The starting design is a 78-residue helical minibinder, modelled against the helices of an Acb2/Tad1 hairpin domain-containing protein.

Target sequence: MSTFASSVSTKDIDHRFDFHPATTIEKRNDHASIRETLKHVAHFIDANVPPGREKSLAITHLEEAMFWGNAAIARNQESQ

Starting binder: SGEEILGMLEDIFENAENIVFVWMAFVGASALKGAAEISGDKKLAKKIKKLKKRMKKKLDANEHKLQLRMQEEVKRLS

The predicted pose of the binder on its target:
Amino acid sequence: MSTFASSVSTKDIDHRFDFHPATTIEKRNDHASIRETLKHVAHFIDANVPPGREKSLAITHLEEAMFWGNAAIARNQESQ
Amino acid sequence: SGEEILGMLEDIFENAENIVFVWMAFVGASALKGAAEISGDKKLAKKIKKLKKRMKKKLDANEHKLQLRMQEEVKRLS
Repeated sequence: MSTFASSVSTKDIDHRFDFHPATTIEKRNDHASIRETLKHVAHFIDANVPPGREKSLAITHLEEAMFWGNAAIARNQESQ
Repeated sequence: SGEEILGMLEDIFENAENIVFVWMAFVGASALKGAAEISGDKKLAKKIKKLKKRMKKKLDANEHKLQLRMQEEVKRLS
């Protein structure tokens, strides 16, 4: 079913949620699982929400949660 | 599909040993619910609301621990 997603928006979301150049990707499966899940939420928002400030903020909040949460977990795991 | 994503969020919630993962899943669930409401999928939105209530109960029970972890990370980045 056609939605608001485009090739440009799809690639932007993939870039924001897939690549972290400094990451060796998965210290643990938990990090990969939550990242993939939040990426799927972002794609759902992209497909189902019209363009606008609310859409952009929702996707940004997901990215921020991924960044801050993973940083907090990664720092704790490094001291172990 | 929204139903599949809901299942993924629930799996993370049920298997999370670290409260930060529950918080991340809660943020994801909140965003998914909003999108479901905007798209008119009321059945999906109600299912997400039920999951969010379970997540919030666990987050509230662990509020002090979560606040400490997030505050420490903000400090280190400022």

From the binder's first helix, Ile5, Met8, Leu9 and Ile12 lie along the target between Ile34 and Phe44. Its second helix spans the site, with Phe21 and Met24 near target Ile34, and Ala35 and Ile38 by target Ile45 and Val49. Its fourth helix leans on target Trp68.

All structures and binding effects here are computed rather than measured. Each design edits the template, meaning the best binder so far.

Q: Is Gly2 to Ile with Ile5 to Phe worth synthesizing for tighter binding?

A: No, predicted binding is far worse. Gly2 only grazes the target, but Ile5 nestles against target His40, Val41 and Phe44. The variant cannot be placed reliably, so crowding by the larger side chains is only a guess.

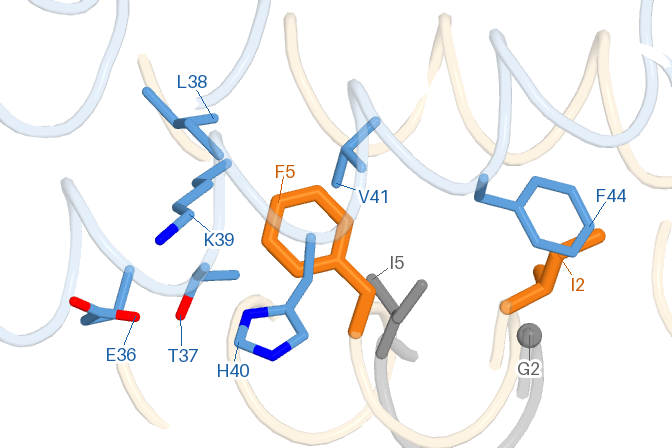
Gly2 to Ile and Ile5 to Phe overlaid on the template's pose near target His40, Val41 and Phe44, with old side chains gray, new ones orange and target residues blue. Here and below, any dashes link polar atoms that lie close in one sampled model; the description keeps to bonds found in a majority of the models.

Q: What would you expect Met24 to Gly with Ile38 to Pro to do to binding?

A: The prediction is a large weakening, with no dependable pose. Glycine removes the side chain that meets target Ile34, Ala65, Met66 and Gly69, while proline may distort the binder's helix beside target Val49.

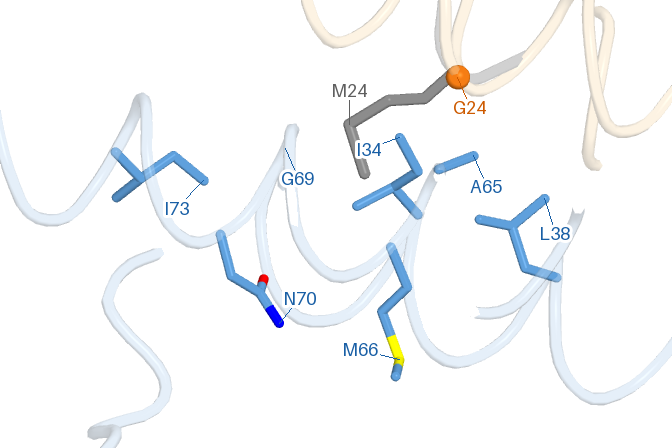
Met24 to Gly, with target Ile34, Ala65 and Met66.

Q: What are Trp23 to Leu and Glu73 to Val likely to do?

A: Diminish predicted binding. In the template, Trp23 touches target Ala65, and Glu73 lies against target Trp68, Ala71 and Ala72. The shorter replacements may not reach as well, though their placement is uncertain.

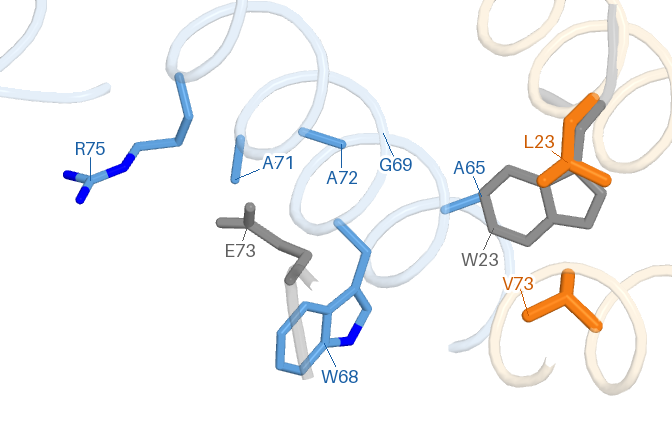
Trp23 to Leu and Glu73 to Val overlaid on the template's pose near target Ala65 and Trp68.

Q: Is the binder improved by Met24 to Thr with Leu77 to Trp?

A: It appears not; predicted binding hardly changes. Thr24 gives up target Ile34, Met66 and Gly69, but reaches target Leu38 and hydrogen-bonds to the backbone of target Ala65. Position 77 trades target Trp68 for Phe67. Nearby contacts shift too, and gains seem to offset losses, so the template stays.

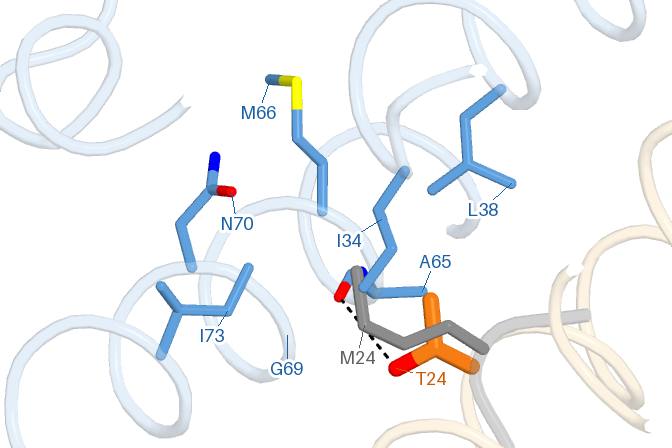
Met24 to Thr, with target Ile34, Leu38 and Ala65.

Q: Does Met8 to Gln with Leu32 to Phe favour binding or disfavour it?

A: The prediction favours it, and this becomes the template. Gln8 stays against target Thr37, and its amide hydrogen-bonds to target His40, which methionine merely touched. The larger Phe32 keeps target Phe44 and also reaches the hydrophobic target Val41. Either edit, or both, could supply the gain.

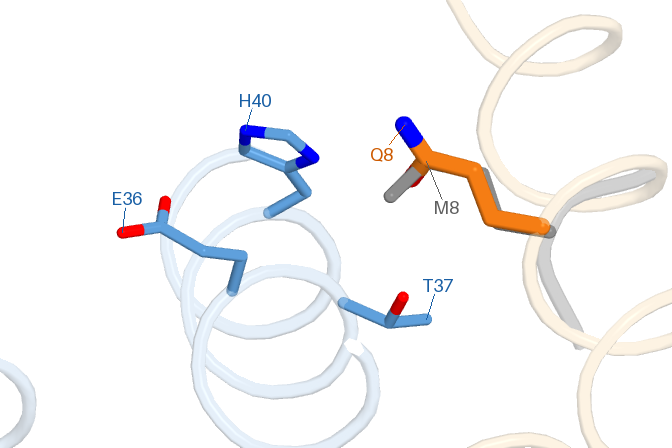
Met8 to Gln, with target Thr37 and His40.

Q: Does the variant with Ile5 to Leu and Ile38 to Thr lose affinity?

A: Yes, predicted affinity drops sharply, and no trustworthy pose remains. Leucine changes the branching against target His40, Val41 and Phe44, while threonine brings a hydroxyl to the nonpolar target Val49. Shape, polarity or both may matter.

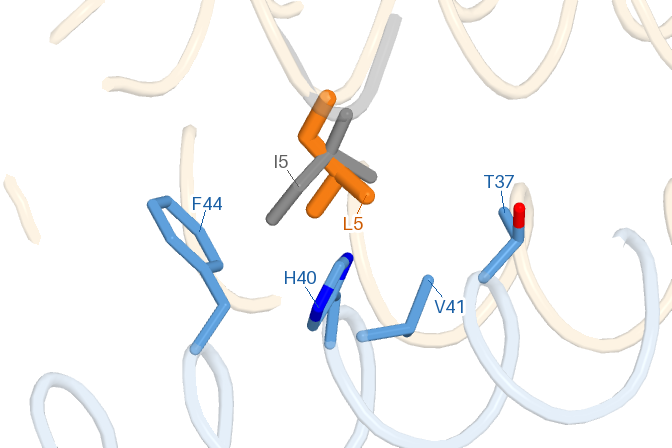
Ile5 to Leu overlaid on the template's pose near target His40, Val41 and Phe44.

Q: Are Gly28 to Ile, Ala31 to Gln and Ala35 to Val worth making together?

A: No, expect far weaker binding. These small second-helix residues face the target: Gly28 skims its Leu38, Val41 and Leu62, Ala31 meets its Leu62, and Ala35 its Phe44 and Ile45. The variant finds no convincing fit, perhaps because added bulk holds the helices apart.

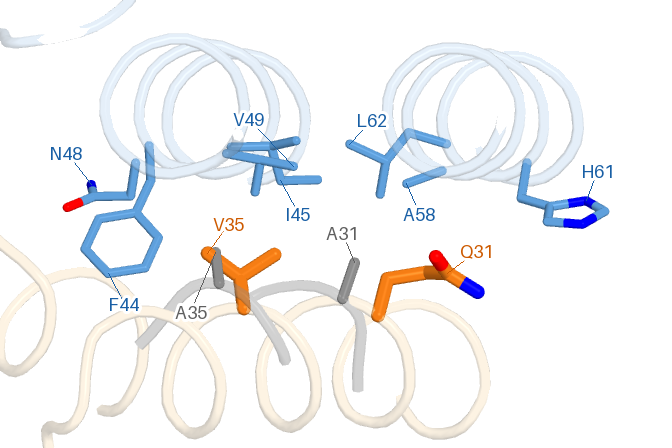
Ala31 to Gln and Ala35 to Val, with target Phe44, Ile45 and Leu62.

Q: What should Gln8 to Glu with Arg69 to Phe do to binding, if anything?

A: Probably nothing, by the prediction, and neither is kept. Glu8 hydrogen-bonds to target Thr37 as well as His40. Phe69 rests on target Ala71 and Ala72, where arginine made only glancing contact. Extra contacts need not add up to a better design.

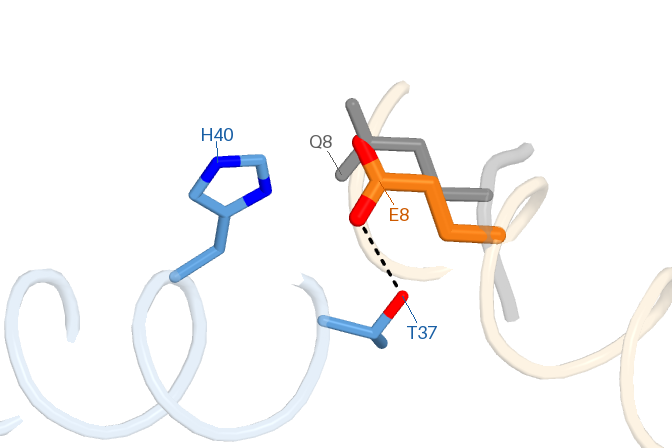
Gln8 to Glu, with target Thr37 and His40.

Q: How are Ile5 to Asn and Phe21 to His likely to affect binding?

A: They are predicted to diminish it greatly, leaving the pose unresolved. Ile5 covers target Val41 and Phe44, and Phe21 sits among target Asp30, His31, Ile34 and Ile73. More polar replacements plausibly sacrifice hydrophobic packing.

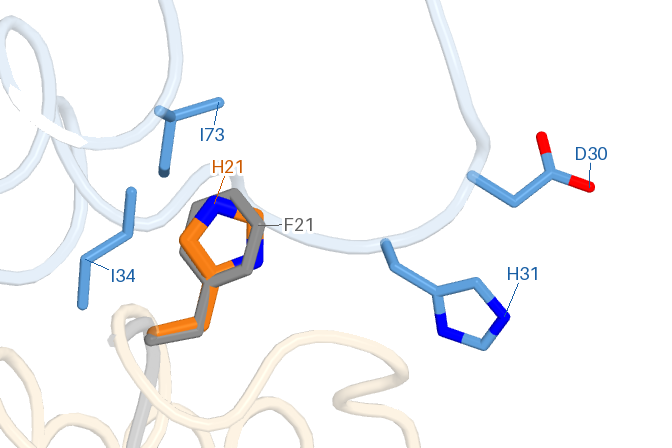
Phe21 to His, with target Asp30, His31, Ile34 and Ile73.

Q: Do Ile12 to Ala and Gly28 to Ala improve the binder?

A: It appears not; modelled binding worsens. Ala12 scarcely reaches target Ile34 and Thr37, which isoleucine covered, and Ala28 makes no firmer contact than glycine. Binder Ile5 also loses target Val41, and binder Gln8 loses target Thr37, suggesting a loosened first helix.

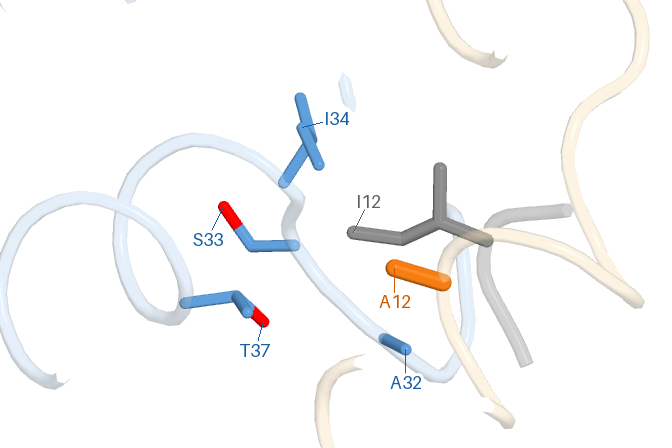
Ile12 to Ala, with target Ile34 and Thr37.

Q: Do Phe21 to Glu, Ala35 to Lys and Arg69 to Ser favour binding or disfavour it?

A: They strongly disfavour it in the prediction, which yields no reliable complex. Glutamate would replace a ring beside the acidic target Asp30, and lysine would push a long, charged chain toward target Phe44 and Ile45. Both look costlier than losing Arg69's faint contacts.

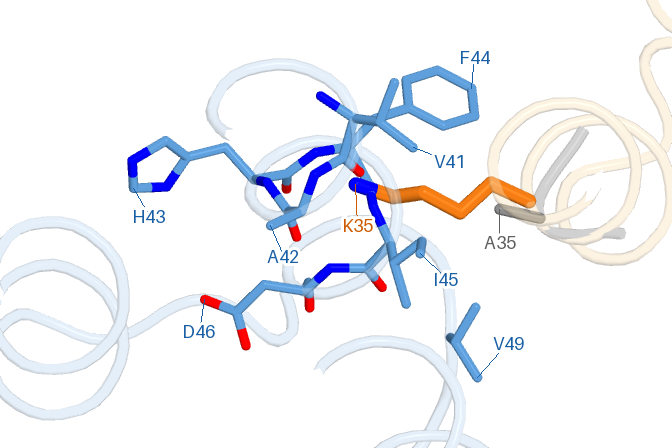
Ala35 to Lys overlaid on the template's pose near target Phe44 and Ile45.

Q: Is affinity lost with Ile12 to Leu and Ile38 to Asp?

A: Yes, the computed loss is large, and the binder's position becomes uncertain. Aspartate seems a poor partner for the hydrophobic target Val49, though leucine may also fit target Ile34 and Thr37 less snugly.

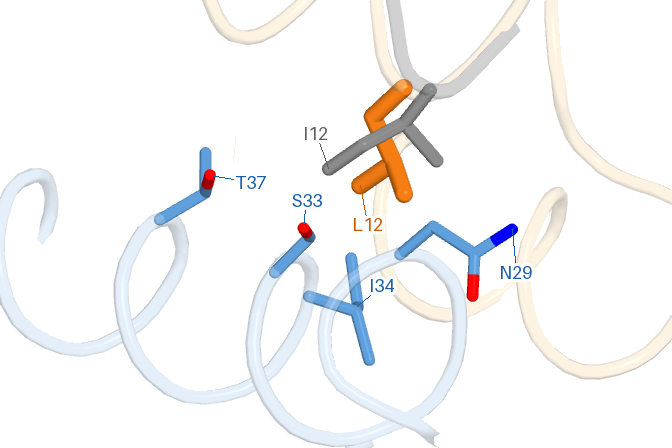
Ile12 to Leu overlaid on the template's pose near target Ile34 and Thr37.

Q: Is Leu44 to Trp with Glu73 to Met worth synthesizing?

A: No, it is expected to bind worse. Leu44, on the binder's third helix, touches target Phe44, a contact tryptophan fails to hold. In the current template, Glu73 sits near the like-charged target Glu64. Methionine removes that pairing but also loses the contact with target Trp68.

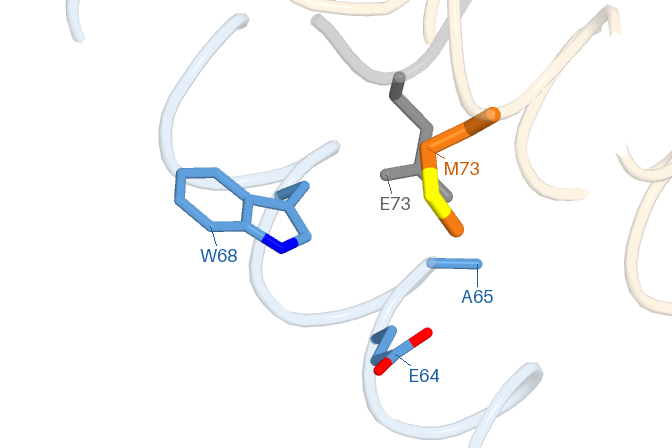
Glu73 to Met, with target Glu64, Ala65 and Trp68.

Q: What would you expect from Gly28 to Val with Ala35 to Val?

A: Much weaker predicted binding, with no settled pose. Binder Ala31 is untouched this time, which strengthens the suspicion that branched side chains lack room opposite target Val41, target Ile45 or both.

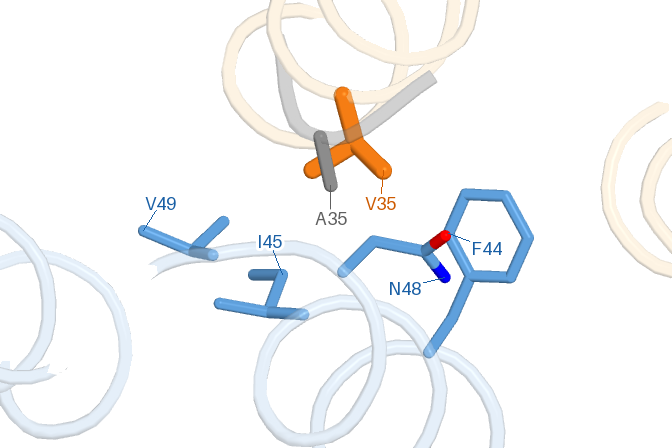
Ala35 to Val, with target Phe44 and Ile45.

Q: What are Gln67 to Pro and Glu73 to Thr likely to do?

A: Enhance predicted binding, so both enter the template. Neither new residue holds a target contact, while binder Arg69 replaces binder Met70 against target Trp68. Threonine may relieve repulsion from target Glu64, and proline may stiffen its loop. The Met73 design also removed that charge, however, so relief alone guarantees nothing.

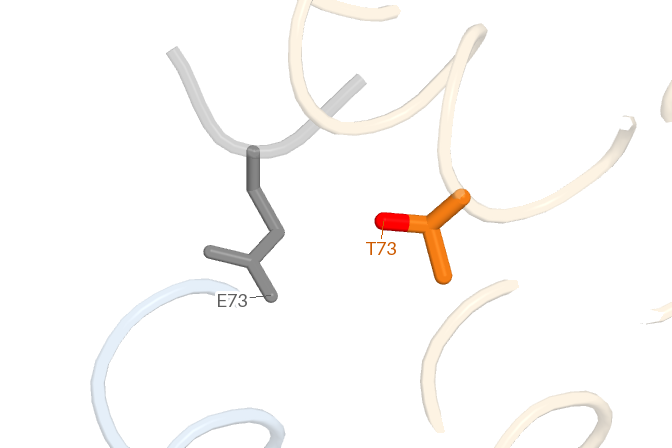
Glu73 to Thr, with the earlier binder overlaid on the new pose.

Q: Is the binder improved by Leu9 to His with Ser39 to Asn?

A: It appears not; computed binding is far worse. Leu9 touches target Thr37, whereas His9 also reaches target Glu36 and His40 and forms hydrogen bonds. Position 39 stays against target Asn48. The contacts do not explain this result.

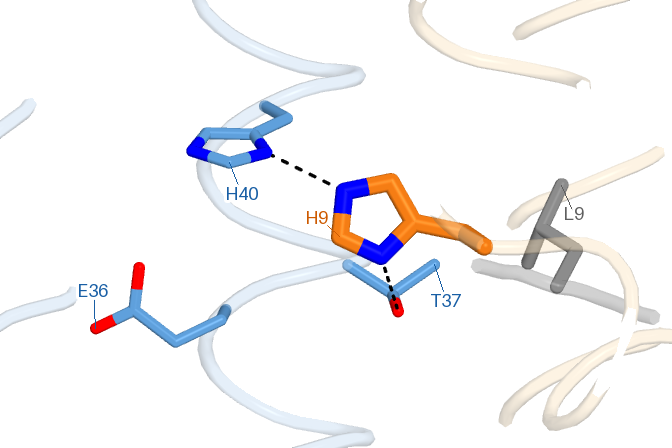
Leu9 to His, with target Glu36, Thr37 and His40.

Q: Do Phe13 to Leu, Arg69 to Glu and Thr73 to Gln favour binding or disfavour it?

A: They favour predicted binding, and all are kept. Positions 13 and 73 have no lasting target contact before or after. Glu69 only brushes target Trp68, and binder Met70 returns to that ring. Methionine may suit it better, but this reverses a swap seen in the previous gain, so the cause is unclear.

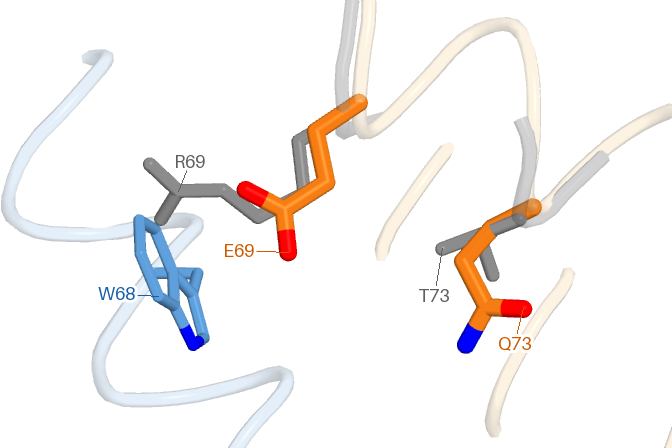
Arg69 to Glu and Thr73 to Gln, with target Trp68.

That last design is the best overall, with a confidently modelled interface and predicted binding far better than the start. Its net edits are Met8 to Gln, Phe13 to Leu, Leu32 to Phe, Gln67 to Pro, Arg69 to Glu and Glu73 to Gln.

Final binder: SGEEILGQLEDILENAENIVFVWMAFVGASAFKGAAEISGDKKLAKKIKKLKKRMKKKLDANEHKLPLEMQEQVKRLS

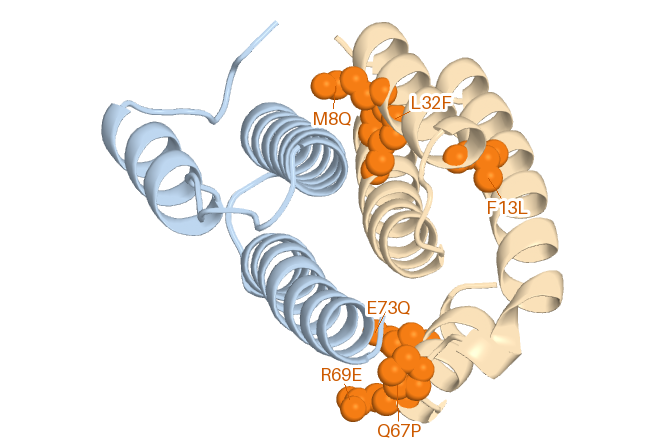
The final complex, with the target pale blue, the binder pale orange and side chains that differ from the start as orange spheres.

Because edits always come in groups, preferences at single positions are inferences. The predictions favour a mostly hydrophobic binder face: isoleucines at 5 and 12 along the target's Ile34 to Phe44 stretch, phenylalanine at 21 by target Ile34 and Ile73, phenylalanine at 32 by target Val41 and Phe44, and isoleucine at 38 by target Val49. Position 8 suits glutamine or glutamate, either of which hydrogen-bonds to target His40. Methionine serves at 24, where threonine also seems tolerated.

Around target Trp68, the favoured design uses binder Trp23 and Met70, with a neutral polar residue at 73 and proline in the loop at 67. Binder positions 28, 31 and 35 fare best left small. The predictions argue against bulk at those close-fitting sites, polar or charged replacements at 5, 9, 21 and 38, and new glycine or proline in the second helix.